Mutations in a minibinder against a stonustoxin subunit beta-like protein

The target was a stonustoxin subunit beta-like protein from Osmerus, possibly a single domain of it. Its site combined tryptophan-rich strands with loops bearing acidic side chains, and faced the first helix of a 64-residue minibinder. All structures and binding effects described here were computed, not measured.

Target sequence: MALAIHKLIITFSLDDRTANKMLWISEGGVKVTRRTEEVCPVLDRPERYEHAPQVVSKEGIWNRRSYWEVEYIGWVVIGATYKGAGRRANCGSCGLGENEESWGLGWSGSCYQVWLNGKGEDIRNVPRCSTLGVYIDQPTAIVNFYLVSAETEGEEKEVRLLHSIQTPLKEKILPSFWVGMQSSCTIVKKPE

Starting binder, the initial running best: MLNENAKISYFQFKDALERIEYRLKKLRKLYEQTGDDDLIIEKFKKIEKEFEELAKNFLKSLKQ

Predicted complex (target, then binder):
């Protein structure tokens, strides 16, 4: 991980008004959890994901370079979506990377998959990490996904580029999480 | 609820399978606790219908 990316680390909070009713937002907006079959008692809103167990950030990204890290448990897809992307369609998909307006990294049960344009690409023979990184460079139209090794006392954190996508980034982008049953995502706080 | 012409995405399919697996585990636990064959059959029929609809919708997604 280059020093320049460290300077690009952002923090954000999740917008509970956009969260699908199966998702619980906690810890001041930095954690999202999905239980088994329980729904969160929330008001229906036009901005809420109706069918996808998904949520977006309150903060948008436009015309900049940004990096963030996510700790996860279970089956999740992390990434980003255009602010204007639809959230309510039942037929087609609002899932990250299942359309042309979003990009995602998920775990398939046996390997990572990078999702864009409705297609998943398997990335095999890499170890599963509990922390993932996302880099978005809008000026150069790049989306990168990273594996982040766990820090141990006395050992340096290692960040490994997993996949790089060259894709137009024409609109304001929101960090986003798709969350499976009995799963969670937690936004890693910026150090210092 | 999916309609007969619905095409489902990979994420929708995977999520539905996980929900069915979870419900089957709960059903197994219920039988271990009650030993009640009729109760299990009744609840299993609901899961069977849900799986049948999921399978039909998945097949439609493959025929593209």
């Amino acid at each position: 991980m280059a020093l320049a990316i460290h300077k690009l680390i952002i923090t954000f909070s999740l917008d509970d008004r956009t969260a699908n009713k199966m998702l619980w937002i906690s810890e001041g907006g930095v954690k999202v959890t999905r239980r088994t079959e329980e729904v969160c008692p929330v008001l229906d809103r036009p901005e809420r994901y109706e069918h996808a167990p998904q949520v977006v950030s309150k903060e948008g990204i436009w015309n900049r370079r940004s990096y963030w890290e996510v700790e996860y448990i279970g089956w999740v897809v992390i990434g980003a979506t255009y602010k204007g992307a639809g959230r309510r369609a039942n037929c087609g998909s609002c899932g990250l990377g299942e359309n042309e307006e979003s990009w995602g990294l998920g775990w398939s049960g046996s390997c990572y998959q990078v999702w864009l344009n409705g297609k998943g690409e398997d990335i095999r023979n890499v170890p599963r990490c509990s922390t993932l990184g996302v880099y978005i460079d809008q000026p150069t139209a790049i989306v990168n996904f990273y594996l982040v090794s766990a820090e141990t006392e006395g050992e340096e954190k290692e960040v490994r580029l997993l996949h790089s996508i060259q894709t137009p980034l024409k609109e304001k982008i929101l960090p986003s999480f798709w969350v499976g049953m009995q799963s969670s995502c937690t936004i890693v706080k910026k150090p210092e | 609820m999916l309609n007969e012409n619905a095409k489902i995405s990979y994420f929708q399919f995977k999520d539905a399978l996980e929900r069915i697996e979870y419900r089957l585990k709960k059903l197994r636990k219920l039988y271990e606790q009650t030993g009640d064959d009729d109760l299990i059959i009744e609840k299993f029929k609901k899961i069977e219908k849900e799986f049948e609809e999921l399978a039909k919708n998945f097949l439609k997604s493959l025929k593209q």

The first mutant was p.Phe11Leu + p.Tyr22Leu. Binder Phe11 lay against target Val77, Gly95, Glu98, Trp115 and Trp178, while Tyr22 rested on target Thr36, Glu37 and Met181. The binder bearing both mutations was predicted to underperform the running best by far. It could not be placed reliably, perhaps because leucine covered less surface than either ring.

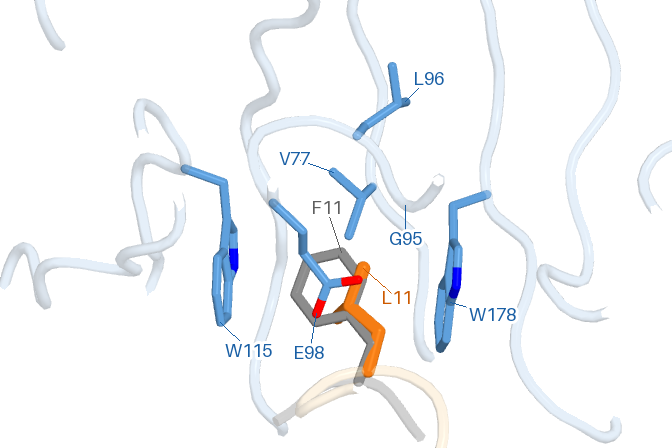
Binder p.Phe11Leu near target Glu98, Trp115 and Trp178, with the old side chain gray, the new one orange and target residues blue. Each close-up shows one of several predicted models, with close polar atoms joined by dashes; the description keeps to bonds found in a majority of the models.

In p.Phe11Tyr + p.Asp15Tyr, the same phenylalanine changed along with Asp15, which formed a salt bridge to target Arg34 and touched Trp178. Following these mutations, predicted binding was far worse than for the running best. No dependable pose emerged. The added hydroxyl, the lost charge or the bulk at position 15 could each have contributed.

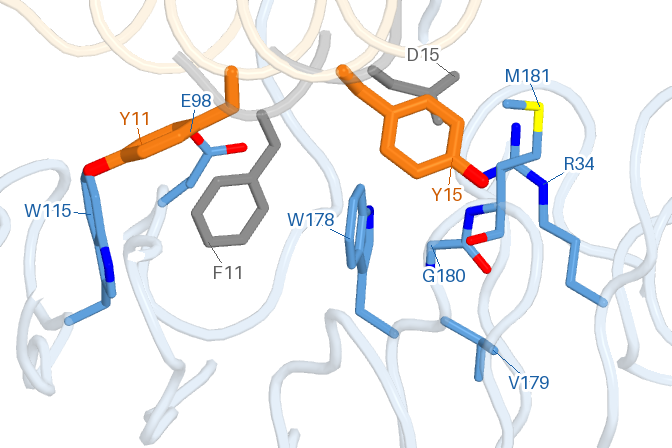
Binder p.Phe11Tyr + p.Asp15Tyr, overlaid on the earlier pose, near target Arg34, Glu98 and Trp178.

The mutant p.Phe11Tyr + p.Lys26Arg altered the ring beside the target tryptophans and a lysine paired with target Glu37. Carrying both, the binder was expected to interact far more weakly than the running best, and its placement was uncertain. Since arginine preserved the charge, tyrosine was the likelier cause, although it was never tested alone.

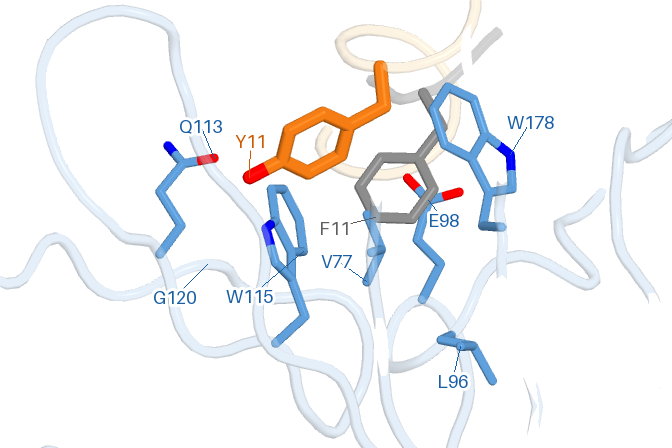
Binder p.Phe11Tyr, overlaid on the earlier pose, near target Val77, Glu98 and Trp115.

Next, p.Phe11Leu + p.Asp15His replaced both of these neighbours of target Trp178. The binder bearing them underperformed the running best in the prediction and had no well-defined pose. Histidine could not supply a negative charge for target Arg34, but its effect was inseparable from that of leucine.

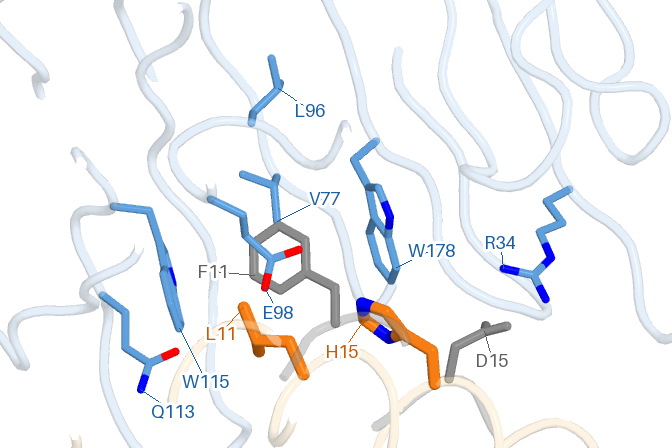
Binder p.Phe11Leu + p.Asp15His, overlaid on the earlier pose, near target Arg34, Trp115 and Trp178.

With p.Phe11Ala + p.Arg23Glu, the phenylalanine was cut back to a methyl side chain, and an arginine bridging to target Glu37 reversed its charge. Following this pair, modelled binding fell far below that of the running best. The binder lacked a trustworthy position, plausibly because of a gap beside the tryptophans, repulsion from Glu37, or both.

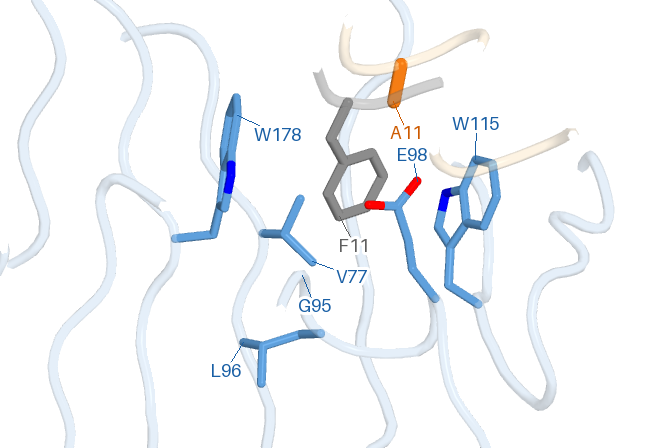
Binder p.Phe11Ala, overlaid on the earlier pose, near target Val77, Trp115 and Trp178.

The mutant p.Leu2Tyr + p.Lys14Arg changed a loop residue without persistent target contact and a lysine lying on target Trp75. Carrying these, the binder formed a stronger predicted interaction and became the running best. Arg14 kept Trp75, reached target Ser108 and hydrogen-bonded to its backbone, while binder Ser9 gained contact with target Gly92. Tyr2 remained unengaged. Arginine's flat, hydrogen-bonding tip offered a plausible explanation, though neither mutation was isolated.

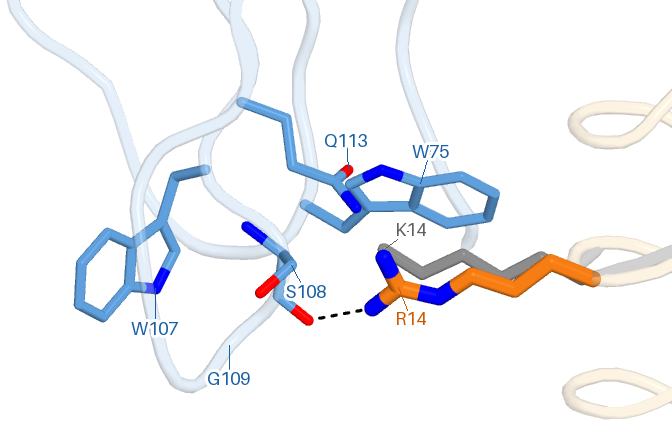
Binder p.Lys14Arg near target Trp75 and Ser108.

The single mutation p.Ala6Met lengthened a loop residue that made no regular contact with the target. The binder bearing it was predicted to perform like the running best, and it was not kept. Met6 reached target Asn90, a contact that apparently added little.

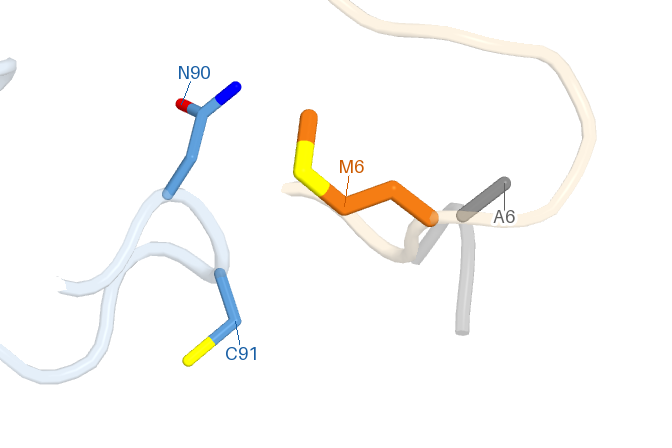
Binder p.Ala6Met near target Asn90 and Cys91.

In p.Arg19Ile + p.Asp38Glu, binder Arg19 had touched target Met181 and sat near the like-charged Arg34, whereas Asp38, in the second helix, had no stable partner. Following these mutations, the target was expected to be bound about as well as by the running best, which stood. Ile19 only grazed target Arg34, Glu37 and Met181, Glu38 stayed free, and binder Arg23 added packing against Glu37. Relief of repulsion may have been offset by lost contact with Met181.

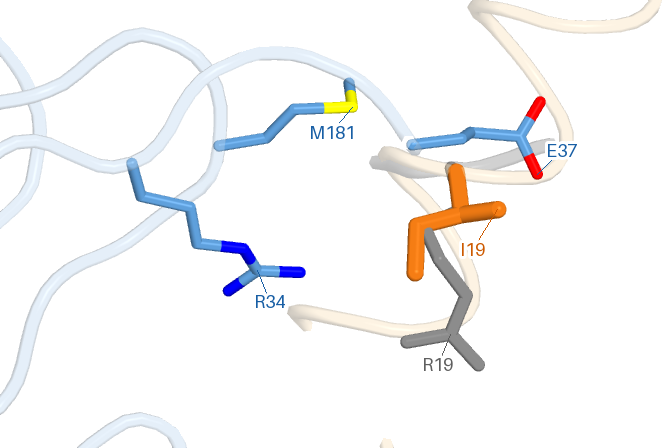
Binder p.Arg19Ile near target Arg34, Glu37 and Met181.

The mutation p.Phe11Leu was then made alone, removing the ring set among target Val77, Trp115 and Trp178. Carrying it, the binder had a far weaker computed interaction than the running best and no reliable pose. Leucine was thus sufficient for a large loss, suggesting that hydrophobicity could not substitute for reach or a flat face.

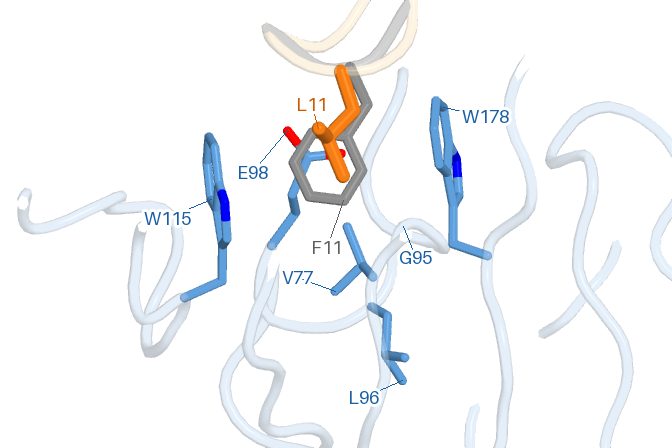
Binder p.Phe11Leu near target Val77, Trp115 and Trp178.

The mutant p.Ser9Asp + p.Phe11Val + p.Arg14Val + p.Arg23Ala replaced side chains that had, respectively, hydrogen-bonded to target Glu98, lain against the tryptophans, engaged Trp75 and Ser108, and paired with Glu37. The binder bearing all four was predicted to fall far short of the running best. It could not be positioned with confidence. Three large side chains had shrunk and an acid had been introduced near Glu98, so no single cause could be assigned.

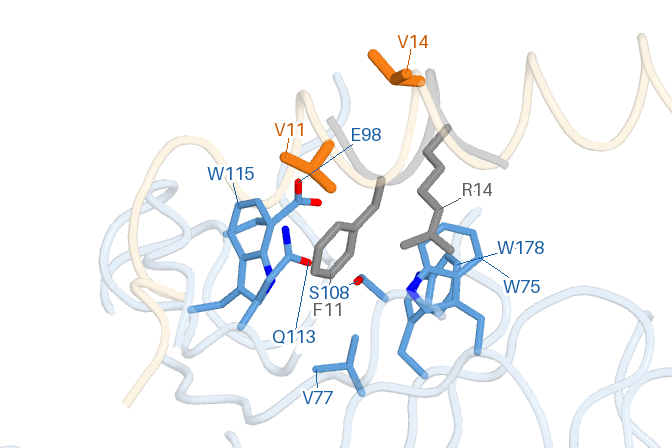
Binder p.Phe11Val + p.Arg14Val, overlaid on the earlier pose, near target Trp75, Ser108 and Trp178.

In p.Phe11Arg + p.Leu59Ile, the ring against target Trp115 and Trp178 changed together with a second-helix leucine lacking steady contacts. Following these mutations, predicted binding was about as good as for the running best, which was retained. Arg11 lay against target Trp75, Glu98, Trp115 and Trp178, formed a salt bridge with Glu98 and hydrogen-bonded to the Leu96 backbone. Ile59 stayed unengaged. Arginine's long, flat-ended cation suits aromatic rings beside an acid, and probably compensated for losing Val77 and Gly95. Binder Ser9 also lost target Gly92, and Tyr10 lost Trp115.

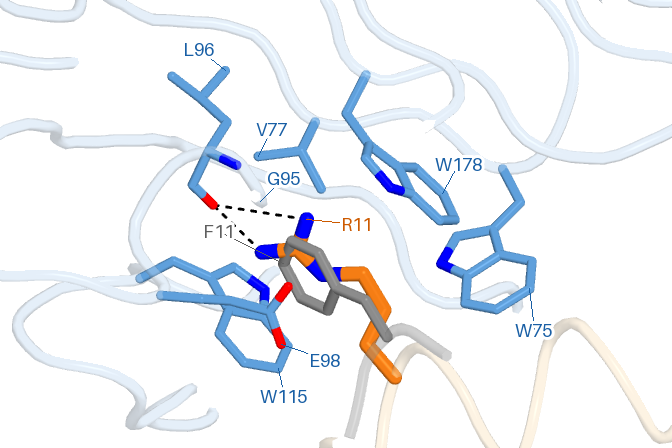
Binder p.Phe11Arg near target Trp75, Leu96, Glu98, Trp115 and Trp178.

The mutation p.Tyr22Phe removed the hydroxyl from the ring resting on target Thr36, Glu37 and Met181. Carrying it, the binder formed a modelled interaction roughly matching that of the running best, and tyrosine was kept. Phe22 touched the same residues, implying that the hydroxyl was dispensable.

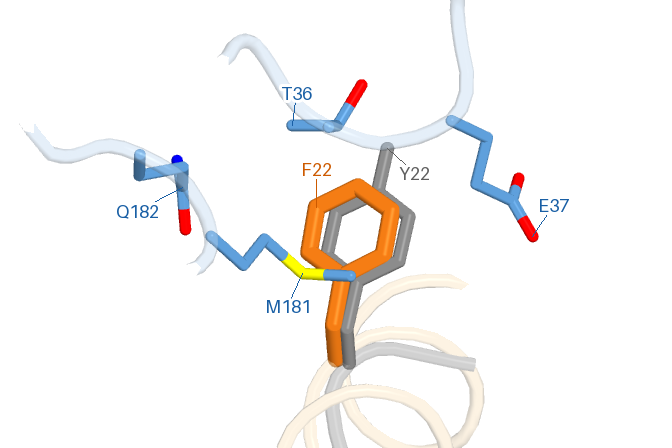
Binder p.Tyr22Phe near target Thr36, Glu37 and Met181.

The next mutant was p.Phe11Arg + p.Ala16Gly + p.Glu18Gln + p.Leu30Glu. Besides the ring at the tryptophans, it changed Glu18, which touched target Trp75, and two residues without lasting contacts. The binder bearing these was predicted to outperform the running best and replaced it. Arg11 made the same contacts as before, with the same losses at binder Ser9 and Tyr10. Gln18 kept Trp75 and added target Met181, while Gly16 and Glu30 stayed free. As arginine had earlier appeared neutral, its companions probably contributed, with Gln18 the only one at the interface.

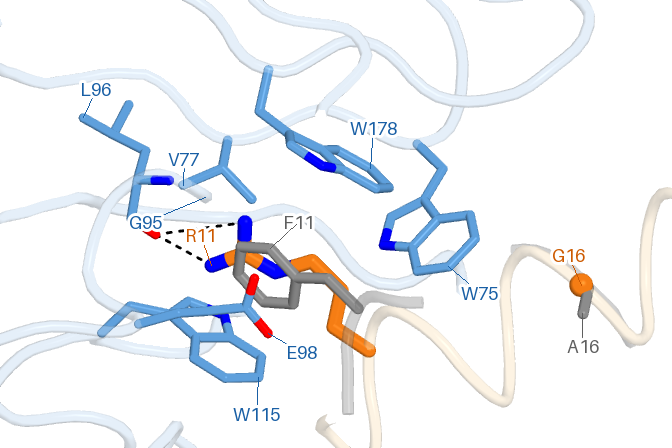
Binder p.Phe11Arg + p.Ala16Gly near target Trp75, Glu98, Trp115 and Trp178.

In p.Ala6Met + p.Arg19Ile, the alanine had only brushed target Asn90, and the arginine lay near target Arg34. Following both mutations, the target was predicted to be bound better, making this the running best. Met6 now met target His51, and binder Met1 reached target Met22 and Pro53. Ile19 lightly touched Arg34 and Met181, and binder Gln18 lost Met181. Neither mutation had helped in earlier mutants, so the gain may have depended on their combination or the changed background.

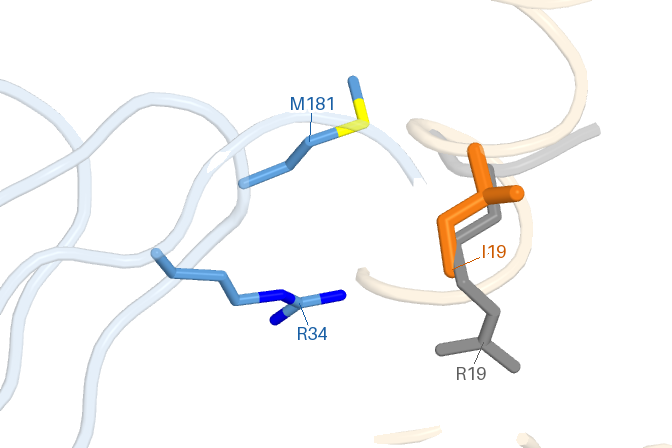
Binder p.Arg19Ile near target Arg34 and Met181.

The mutant p.Met6Leu + p.Lys7Ala + p.Asp15Ile + p.Arg23Phe altered the contact with target His51, a faint one with Asn90, and the salt bridges to Arg34 and Glu37. Carrying these, the binder had a far weaker predicted interaction than the running best. It adopted a different pose, with Ile15 on target Tyr67 and Tyr146, Phe23 on target Leu3, Ile5 and Arg65, and Leu6 and Ala7 unengaged. Exchanging charged partners for hydrophobic residues may have removed what held the helix in place.

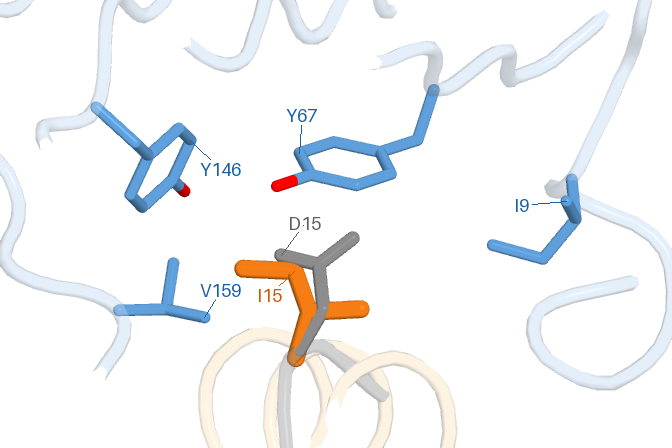
Binder p.Asp15Ile near target Tyr67 and Tyr146, with the old binder overlaid on the new pose.

In p.Met6Ser + p.Gln18Glu + p.Glu42Lys + p.Lys60Leu, the first two residues had touched target His51 and Trp75, respectively, and the others had no consistent partners. The binder bearing them was expected to underperform the running best. Ser6 lost His51 and binder Met1 lost target Met22 and Pro53, while Glu18 kept Trp75 and the second-helix residues remained free. Loosening of the N-terminal loop was a possible cause, as was the restored charge at position 18.

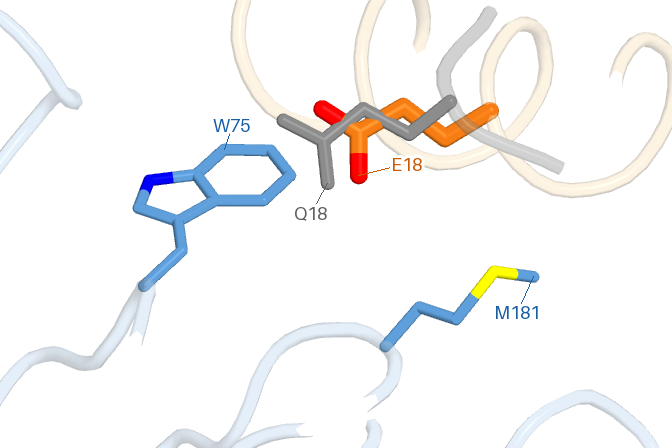
Binder p.Gln18Glu near target Trp75 and Met181.

The mutation p.Asn3Pro changed a loop residue with no sustained target contact. Following it, computed binding improved, and the mutant became the running best. Pro3 and Tyr2 both settled against target His51, and binder Arg14 regained packing on target Ser108, although Met1 left target Met22 and Pro53. Proline restricts the backbone and may have shaped the loop to fit the histidine.

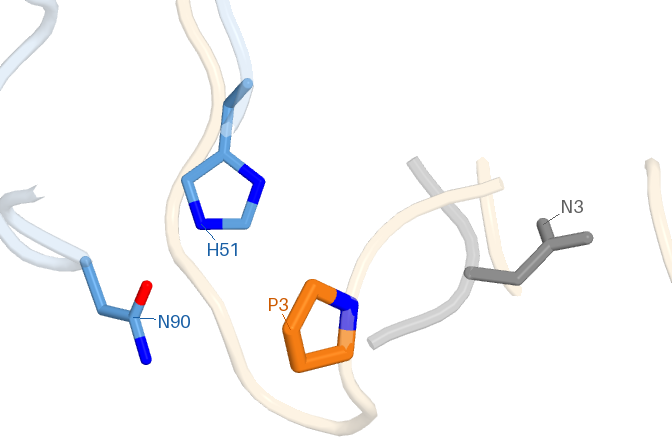
Binder p.Asn3Pro near target His51 and Asn90, with the old binder overlaid on the new pose.

The mutation p.Glu48Arg reversed a charge in the second helix, at a position without steady target contact. Carrying it, the binder was predicted to interact far more weakly than the running best, and no credible pose was obtained. The contacts did not explain this loss.

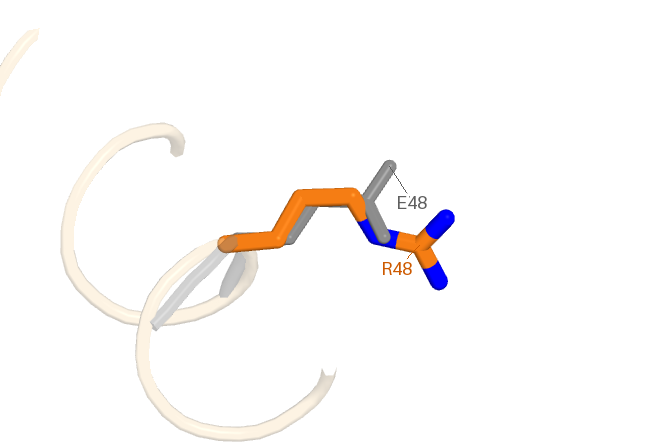
Binder p.Glu48Arg, overlaid on the earlier pose, with no target residue close enough to be drawn.

The best design overall carried p.Leu2Tyr + p.Asn3Pro + p.Ala6Met + p.Phe11Arg + p.Lys14Arg + p.Ala16Gly + p.Glu18Gln + p.Arg19Ile + p.Leu30Glu. Its interface was modelled with confidence, and its predicted binding was far better than that of the starting binder.

Final binder: MYPENMKISYRQFRDGLQIIEYRLKKLRKEYEQTGDDDLIIEKFKKIEKEFEELAKNFLKSLKQ

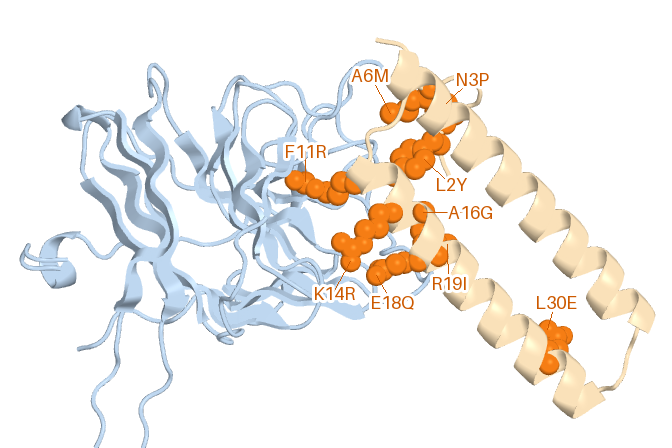
The final complex, with the target pale blue, the binder pale orange and side chains differing from the start as orange spheres.

The predictions favored a large, flat-ended side chain at binder position 11, against target Trp115 and Trp178: phenylalanine, or arginine, which also paired with Glu98. They favored Arg14 and Gln18 along target Trp75, although neither was tested alone, and Tyr2, Pro3 and Met6 around target His51. The best design retained Ser9 for hydrogen bonding to target Glu98, an acid at position 15 for Arg34, and the basic Arg23 and Lys26 for Glu37. Either tyrosine or phenylalanine served at position 22, beside target Met181. The predictions disfavored leucine at position 11 and arginine at position 48. Less certainly, because other mutations accompanied them, they also argued against alanine, valine or tyrosine at position 11, serine or leucine at position 6, and loss of the charges at positions 15 and 23.